Designing a minibinder for the glycine cleavage system H protein

The target is the bacterial glycine cleavage system H protein.

Target sequence: MAVVNGCNIPEDLLYDVDAEANAFTWAKDNGDGTFTIGLTSVATAMAGRLVAYTPKKVGKSVERRKSVATIESGKWVGPVPSPLSGEIVEINESLKGNPALVNDDPYGAGWIAKIKPSNPDEVGQLLKGQSAIDALTKVINEKGIKCG

Starting binder: SYYLYFPYSLDLEDPFDRRLRNILRLIYIYEDVERAEREFRRAVREFGGDPESREVLERFREFLDRVREEVRRERAQ

Structure prediction before any mutation:
Amino acid sequence: MAVVNGCNIPEDLLYDVDAEANAFTWAKDNGDGTFTIGLTSVATAMAGRLVAYTPKKVGKSVERRKSVATIESGKWVGPVPSPLSGEIVEINESLKGNPALVNDDPYGAGWIAKIKPSNPDEVGQLLKGQSAIDALTKVINEKGIKCG
Amino acid sequence: SYYLYFPYSLDLEDPFDRRLRNILRLIYIYEDVERAEREFRRAVREFGGDPESREVLERFREFLDRVREEVRRERAQ
């Protein structure tokens, strides 16, 4: 677990970090051909406390960097860009009644969706280890983000 | 490929910002770009006399044009 300006960055996840695409997401290999995806603590710090979560339907296919869900806070309405192209195989029903779980536990109970990749080569485009920490640190510093 | 977003922090105590929020919901949640366009034109009529709101509306016009192009691209696939 790396911590940068109070922001947790788990070292065992894959990351999609691109400020121009507004991509600040993580992916976890479930070991069964699917990936769990969610927002980083960096993304939730920028968005503010969520009050709504509107996912795309299970069975829908999405392209990498296209919306898998819409989130809302008191200051933001915007998409969660998927880190991977694929089919949505599960959505997090717990967020419908408690969207702030994304803020409170972004890497655990606050997951956004599970995706079955349609293009496995995209997994190699995701950041991991020190590269992910460095990319997120740059965003934290450039935008003045503080967590906690 | 980029994901389309409008970089603007809302203040929901501001009637103009509430209108923008509602238009964004039409785009992202209801996927009703035609209605979003109509509501945007209404916002221009109601708020376009204010210089600060007009500046934001001009940026939103450009954003909405990009949204319409993306919808056209998706329908062609």

All structures and binding effects here are computed estimates that only experiments could confirm.

Problem: The starting design is the first incumbent, the best so far. What happens with P7->V, in the binder's opening loop?

Solution: Predicted affinity decreases. Both residues only graze target W76, and a backbone hydrogen bond between binder Y28 and target T70 disappears. Proline restricts the backbone, so it may be holding the loop in shape.

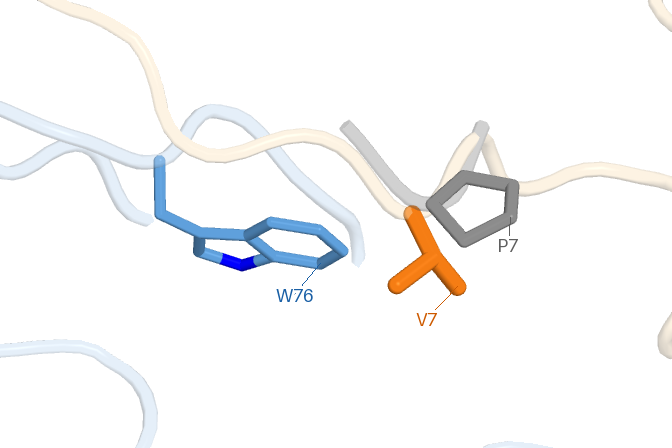
P7->V beside target W76, with the old side chain in gray, the new in orange and the target in blue. Here and below, any dashes link polar atoms that lie close in one sampled model; the text counts only contacts that most of the models share.

Problem: How does R25->Y, in the binder's first helix, fare?

Solution: The modelled interaction gets much weaker. Arginine forms a salt bridge with target E72, while tyrosine hydrogen-bonds to it and reaches target T54, T70 and V77. Meanwhile binder L12 and L24 lose their contacts, suggesting that the rigid ring fits only by displacing other parts of the interface.

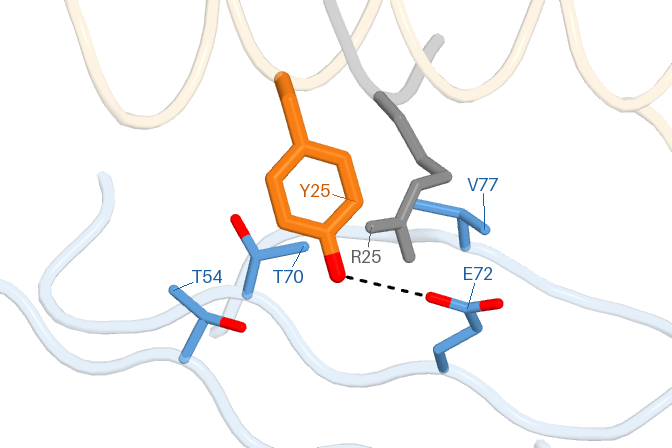
R25->Y with target T54, T70, E72 and V77.

Problem: What does L24->Q do in the same helix?

Solution: This mutant is more likely to bind, by the model, and becomes the incumbent. Glutamine lies against target V77 as leucine did. Elsewhere, binder E31 gains a salt bridge with target K60 and binder Y3 meets target E20, though Y28 loses its bond to target T70. A polar tip may suit a partly exposed site while the stem still covers the valine.

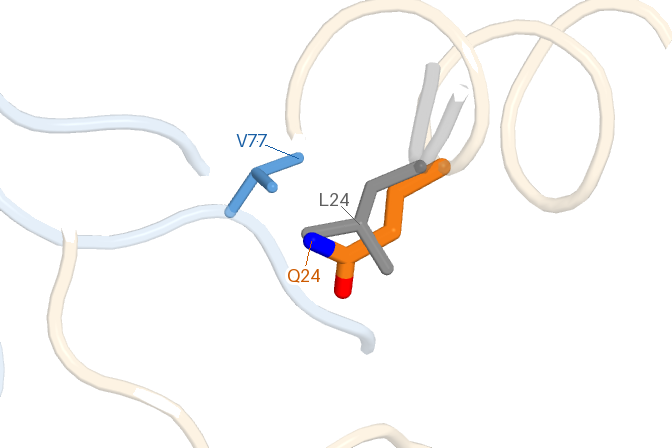
L24->Q beside target V77.

Problem: Does V71->A, in the binder's third helix, matter?

Solution: It does, as predicted affinity decreases. Neither residue has a lasting contact with the target. Binder Y5 gains a hydrogen bond to the target A19 backbone and binder R73 leaves the like-charged target K66, neither of which explains a loss. Valine may help support the binder's own fold.

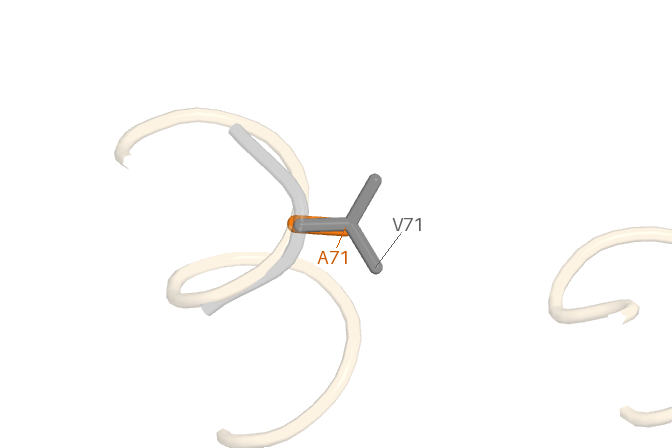
V71->A, with no target residue near enough to draw.

Problem: What follows from F6->M in the opening loop?

Solution: By the model, the mutant is far less likely to bind. Phenylalanine only brushes target W76, yet with methionine the binder cannot be placed reliably. So small a contact hardly accounts for this, and the ring may instead brace the loop.

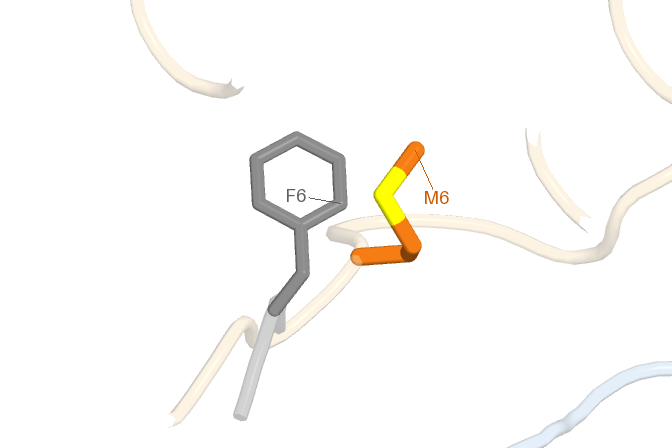
F6->M laid onto the incumbent's pose, with no target residue near enough to draw.

Problem: Further along that loop, what comes of L10->E?

Solution: Predicted affinity falls sharply, and the binding arrangement becomes uncertain. Leucine rests against target K75 and W76 while its backbone hydrogen-bonds to that of K75. Glutamate might seem a natural partner for lysine, but this spot probably needs a nonpolar side chain against the tryptophan and the lysine's stem.

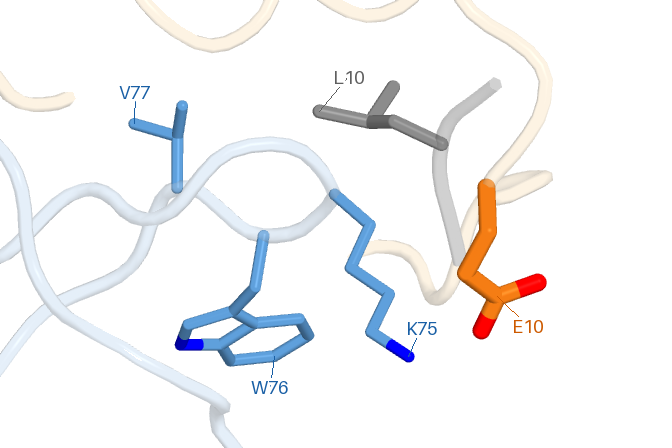
L10->E with target K75, W76 and V77.

Problem: Back in the first helix, how does Q24->F compare?

Solution: The modelled interaction gets weaker. Phenylalanine still touches target V77, and binder Y28 regains its bond to target T70, but binder E31 loses its salt bridge with target K60. With both leucine and phenylalanine trailing glutamine, more hydrophobic surface seems to be no help here.

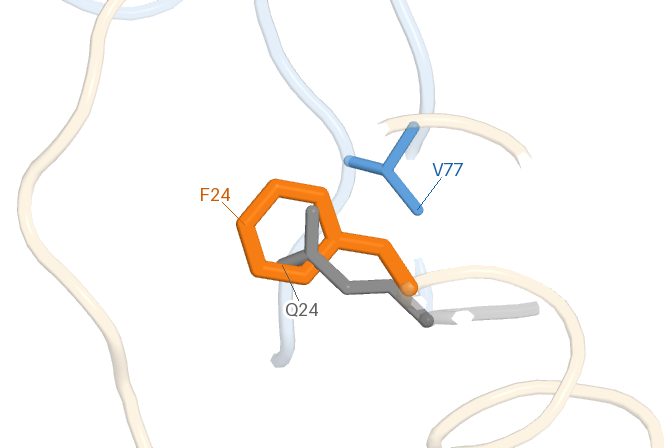
Q24->F beside target V77.

Problem: What about F6->L in the opening loop?

Solution: Predicted affinity drops steeply. The light touch on target W76 gives way to a complex the model cannot settle. Since neither methionine nor leucine stands in for phenylalanine, the flat aromatic shape probably matters beyond its hydrophobicity.

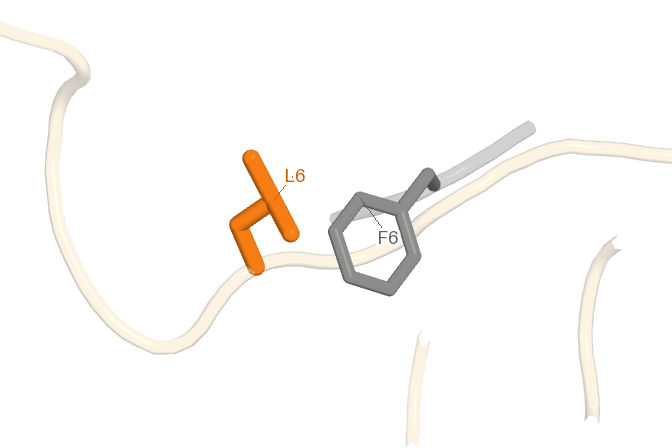
F6->L laid onto the incumbent's pose, with no target residue near enough to draw.

Problem: What is the effect of I29->Q, late in the first helix?

Solution: The model makes this mutant less likely to bind. Isoleucine nestles against target T54 and T70. Glutamine keeps touching T54 and hydrogen-bonds to T70 and the target P55 backbone, while binder E74 comes near the like-charged target E63. The new bonds may not repay the loss of a close fit and the cost of stripping water from an amide.

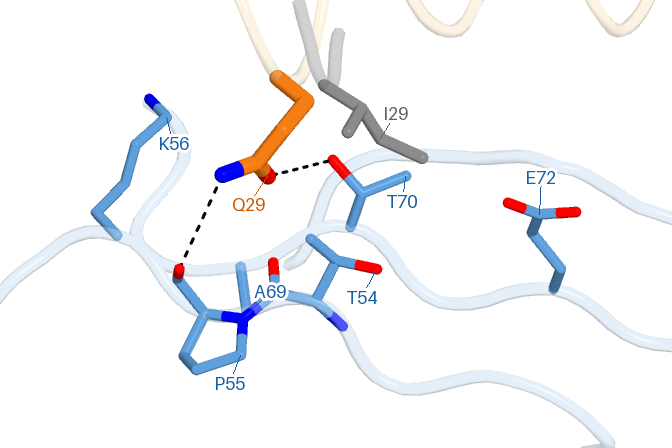
I29->Q with target T54, P55, K56, A69, T70 and E72.

Problem: How does R25->I behave in that helix?

Solution: Predicted affinity is about the same, and the incumbent stays. Isoleucine gives up the salt bridge with target E72 but leans on E72 and V77. The charge pair therefore looks replaceable, and tyrosine's trouble more likely comes from its shape.

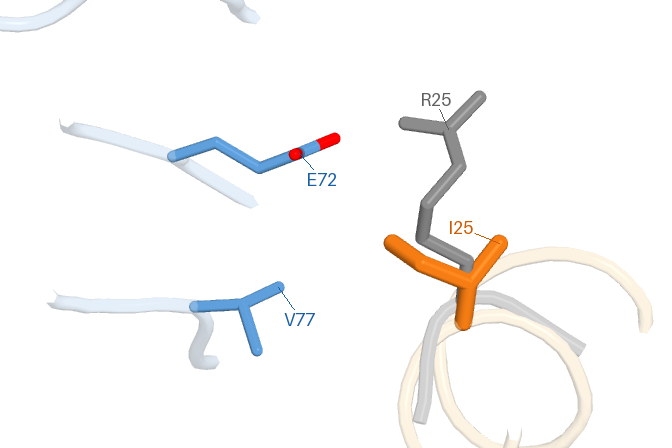
R25->I with target E72 and V77.

Problem: One residue earlier, what does Q24->E bring?

Solution: The modelled interaction becomes far weaker, with no dependable placement of the binder. Glutamate has nearly the shape of the glutamine that covers target V77, which points to charge as the cause. The site seems to welcome a neutral polar group but resist a negative one beside the nonpolar valine.

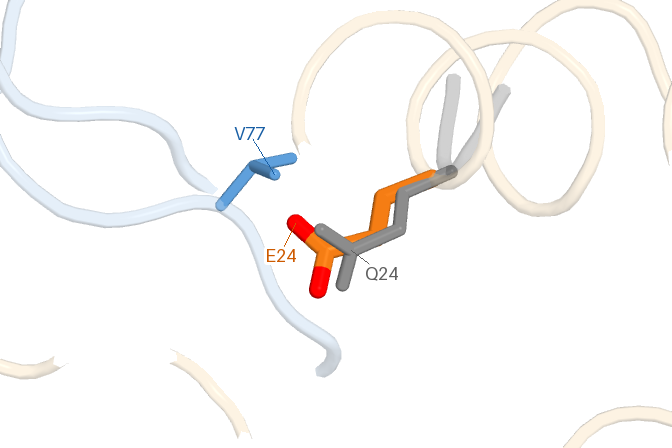
Q24->E beside target V77.

Problem: What happens with L12->V, in the loop before the first helix?

Solution: Predicted affinity goes down. Both side chains touch target G74, so the contacts alone do not explain it. Glycine has no side chain, and the longer leucine may cover its exposed backbone better.

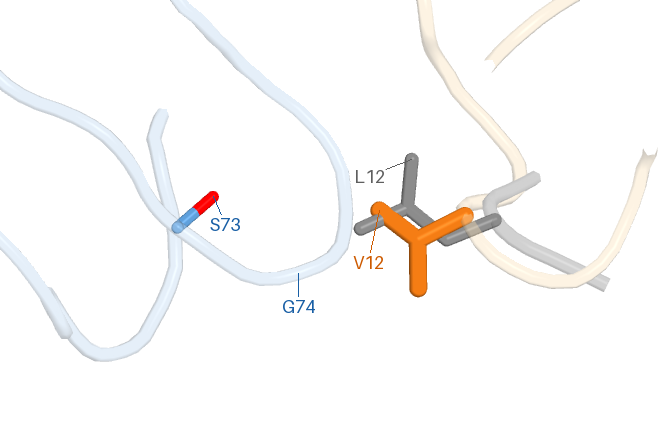
L12->V with target S73 and G74.

Problem: And L12->Q at the same loop position?

Solution: This mutant is much less likely to bind, by the model. Where leucine sat against target G74, glutamine leaves the whole pose in doubt. Taken with valine, this suggests the position needs nonpolar character first and sufficient reach second.

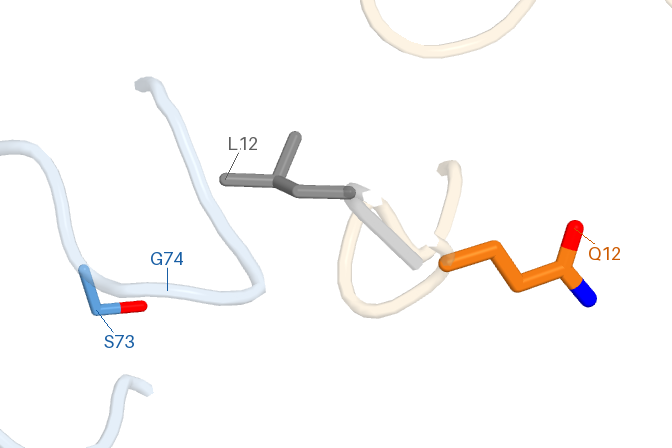
L12->Q with target S73 and G74.

Problem: What does E70->A do in the third helix?

Solution: The modelled interaction is essentially unchanged, so the edit is not kept. The salt bridge with target K66 goes, but so does the unfavorable approach of binder R73 to that lysine. The two changes may cancel, or both may count for little.

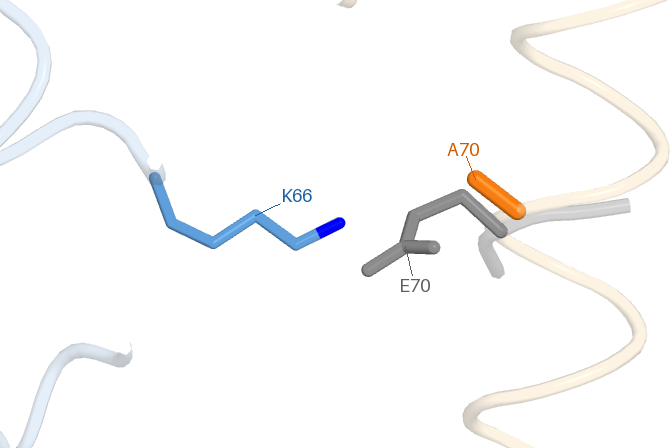
E70->A beside target K66.

Problem: How does S9->E, in the opening loop, turn out?

Solution: Predicted affinity increases, and the new incumbent carries E9 along with Q24. Serine scarcely reaches target K75, whereas glutamate lies against it; binder Y3 also lets go of target E20. No salt bridge appears, but added length and general attraction to the lysine may both help. The same residue fares very differently next door at position 10.

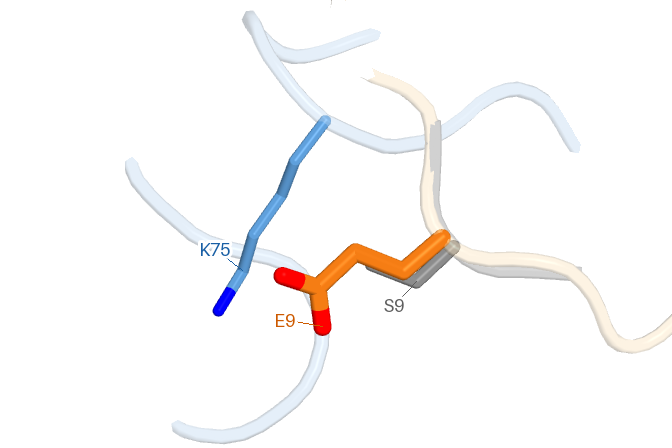
S9->E beside target K75.

Problem: What comes of R21->S in the first helix?

Solution: The modelled interaction weakens. Arginine lies across target V77, which serine hardly reaches. Arginine's long hydrocarbon stem probably supplies useful packing here despite its charged tip.

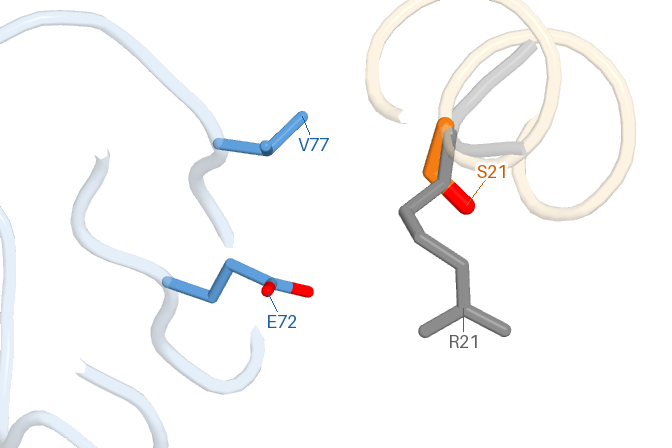
R21->S with target E72 and V77.

Problem: Further along that helix, what does Y28->H do?

Solution: Predicted affinity decreases greatly. Tyrosine spreads over target T70, V77, G78 and P79, while histidine keeps only the P79 packing and forms a backbone hydrogen bond with T70. Binder R21 gains a salt bridge with target E72 as binder R25 loses packing there. The smaller, more polar ring apparently leaves too much of this patch uncovered.

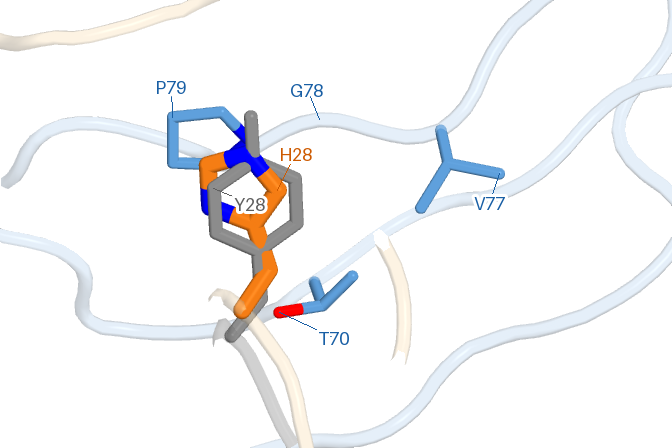
Y28->H with target T70, V77, G78 and P79.

Problem: Near the binder's N terminus, how does the loop edit Y3->Q fare?

Solution: The model finds the mutant more likely to bind, so it becomes the incumbent, retaining E9 and Q24. Tyrosine rests on target R65 and K66. Glutamine touches target K66, S67 and P79, and its backbone hydrogen-bonds to that of R65. The slimmer side chain may let the binder's chain draw close enough to pair with the target strand.

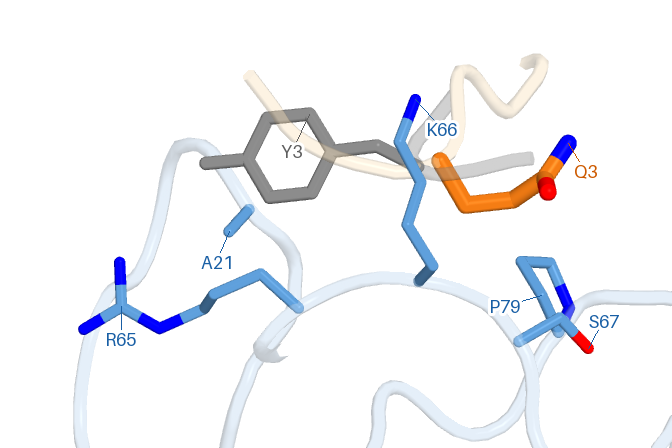
Y3->Q with target A21, R65, K66, S67 and P79.

Problem: What is the effect of I29->L in the first helix?

Solution: The modelled interaction gets much weaker. Leucine touches the same target T54 and T70 as isoleucine. Binder Q3 gains contact with target P81, but binder Y2 and R25 lose packing against target E20 and E72, respectively. As glutamine also falls short here, isoleucine's branching close to the backbone may be what fits.

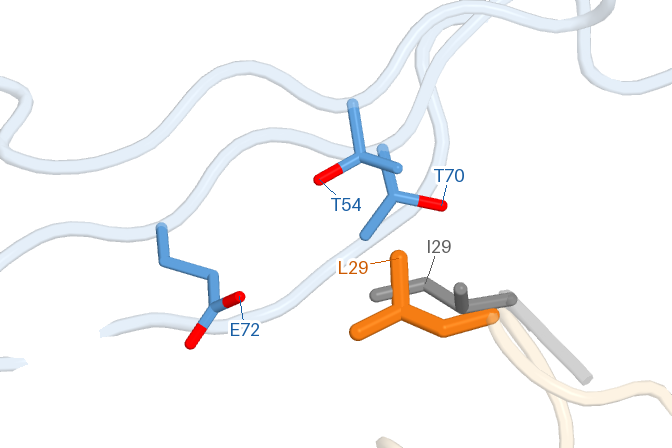
I29->L with target T54, T70 and E72.

The best design overall combines L24->Q, S9->E and Y3->Q. It has a confidently modelled interface and is predicted to be far more likely to bind than the starting design.

Final binder: SYQLYFPYELDLEDPFDRRLRNIQRLIYIYEDVERAEREFRRAVREFGGDPESREVLERFREFLDRVREEVRRERAQ

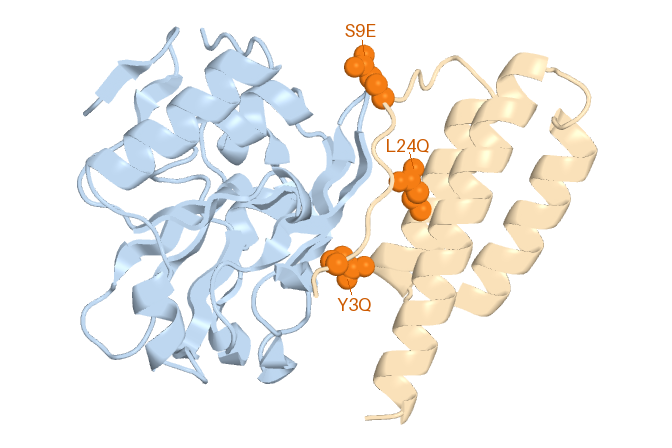
The final complex, with the target in pale blue, the binder in pale orange and the side chains that differ from the start as orange spheres.

The predictions favor a binder that covers the target from G74 to P79 with closely fitting side chains. In the binder's opening loop, that means nonpolar L10 against target K75 and W76, L12 over target G74, and F6 and P7 preserved, probably for loop shape. Glutamate is favored at binder position 9 beside target K75, and glutamine at position 3, where the backbone pairs with target R65.

In the first helix, the predictions favor a broad aromatic ring at 28, a long side chain at 21 and neutral glutamine at 24, all gathered on target V77, with isoleucine at 29 against target T54 and T70. Binder position 25 accepts arginine or isoleucine. In the third helix, V71 is worth keeping, while the salt bridge from binder E70 appears optional.

The predictions argue against negative charge at binder positions 10 and 24, a polar residue at 12, aromatic rings at 24 and 25, and smaller side chains at 12, 21 and 28. They also warn against swaps that merely look conservative, such as leucine at 6 or 29.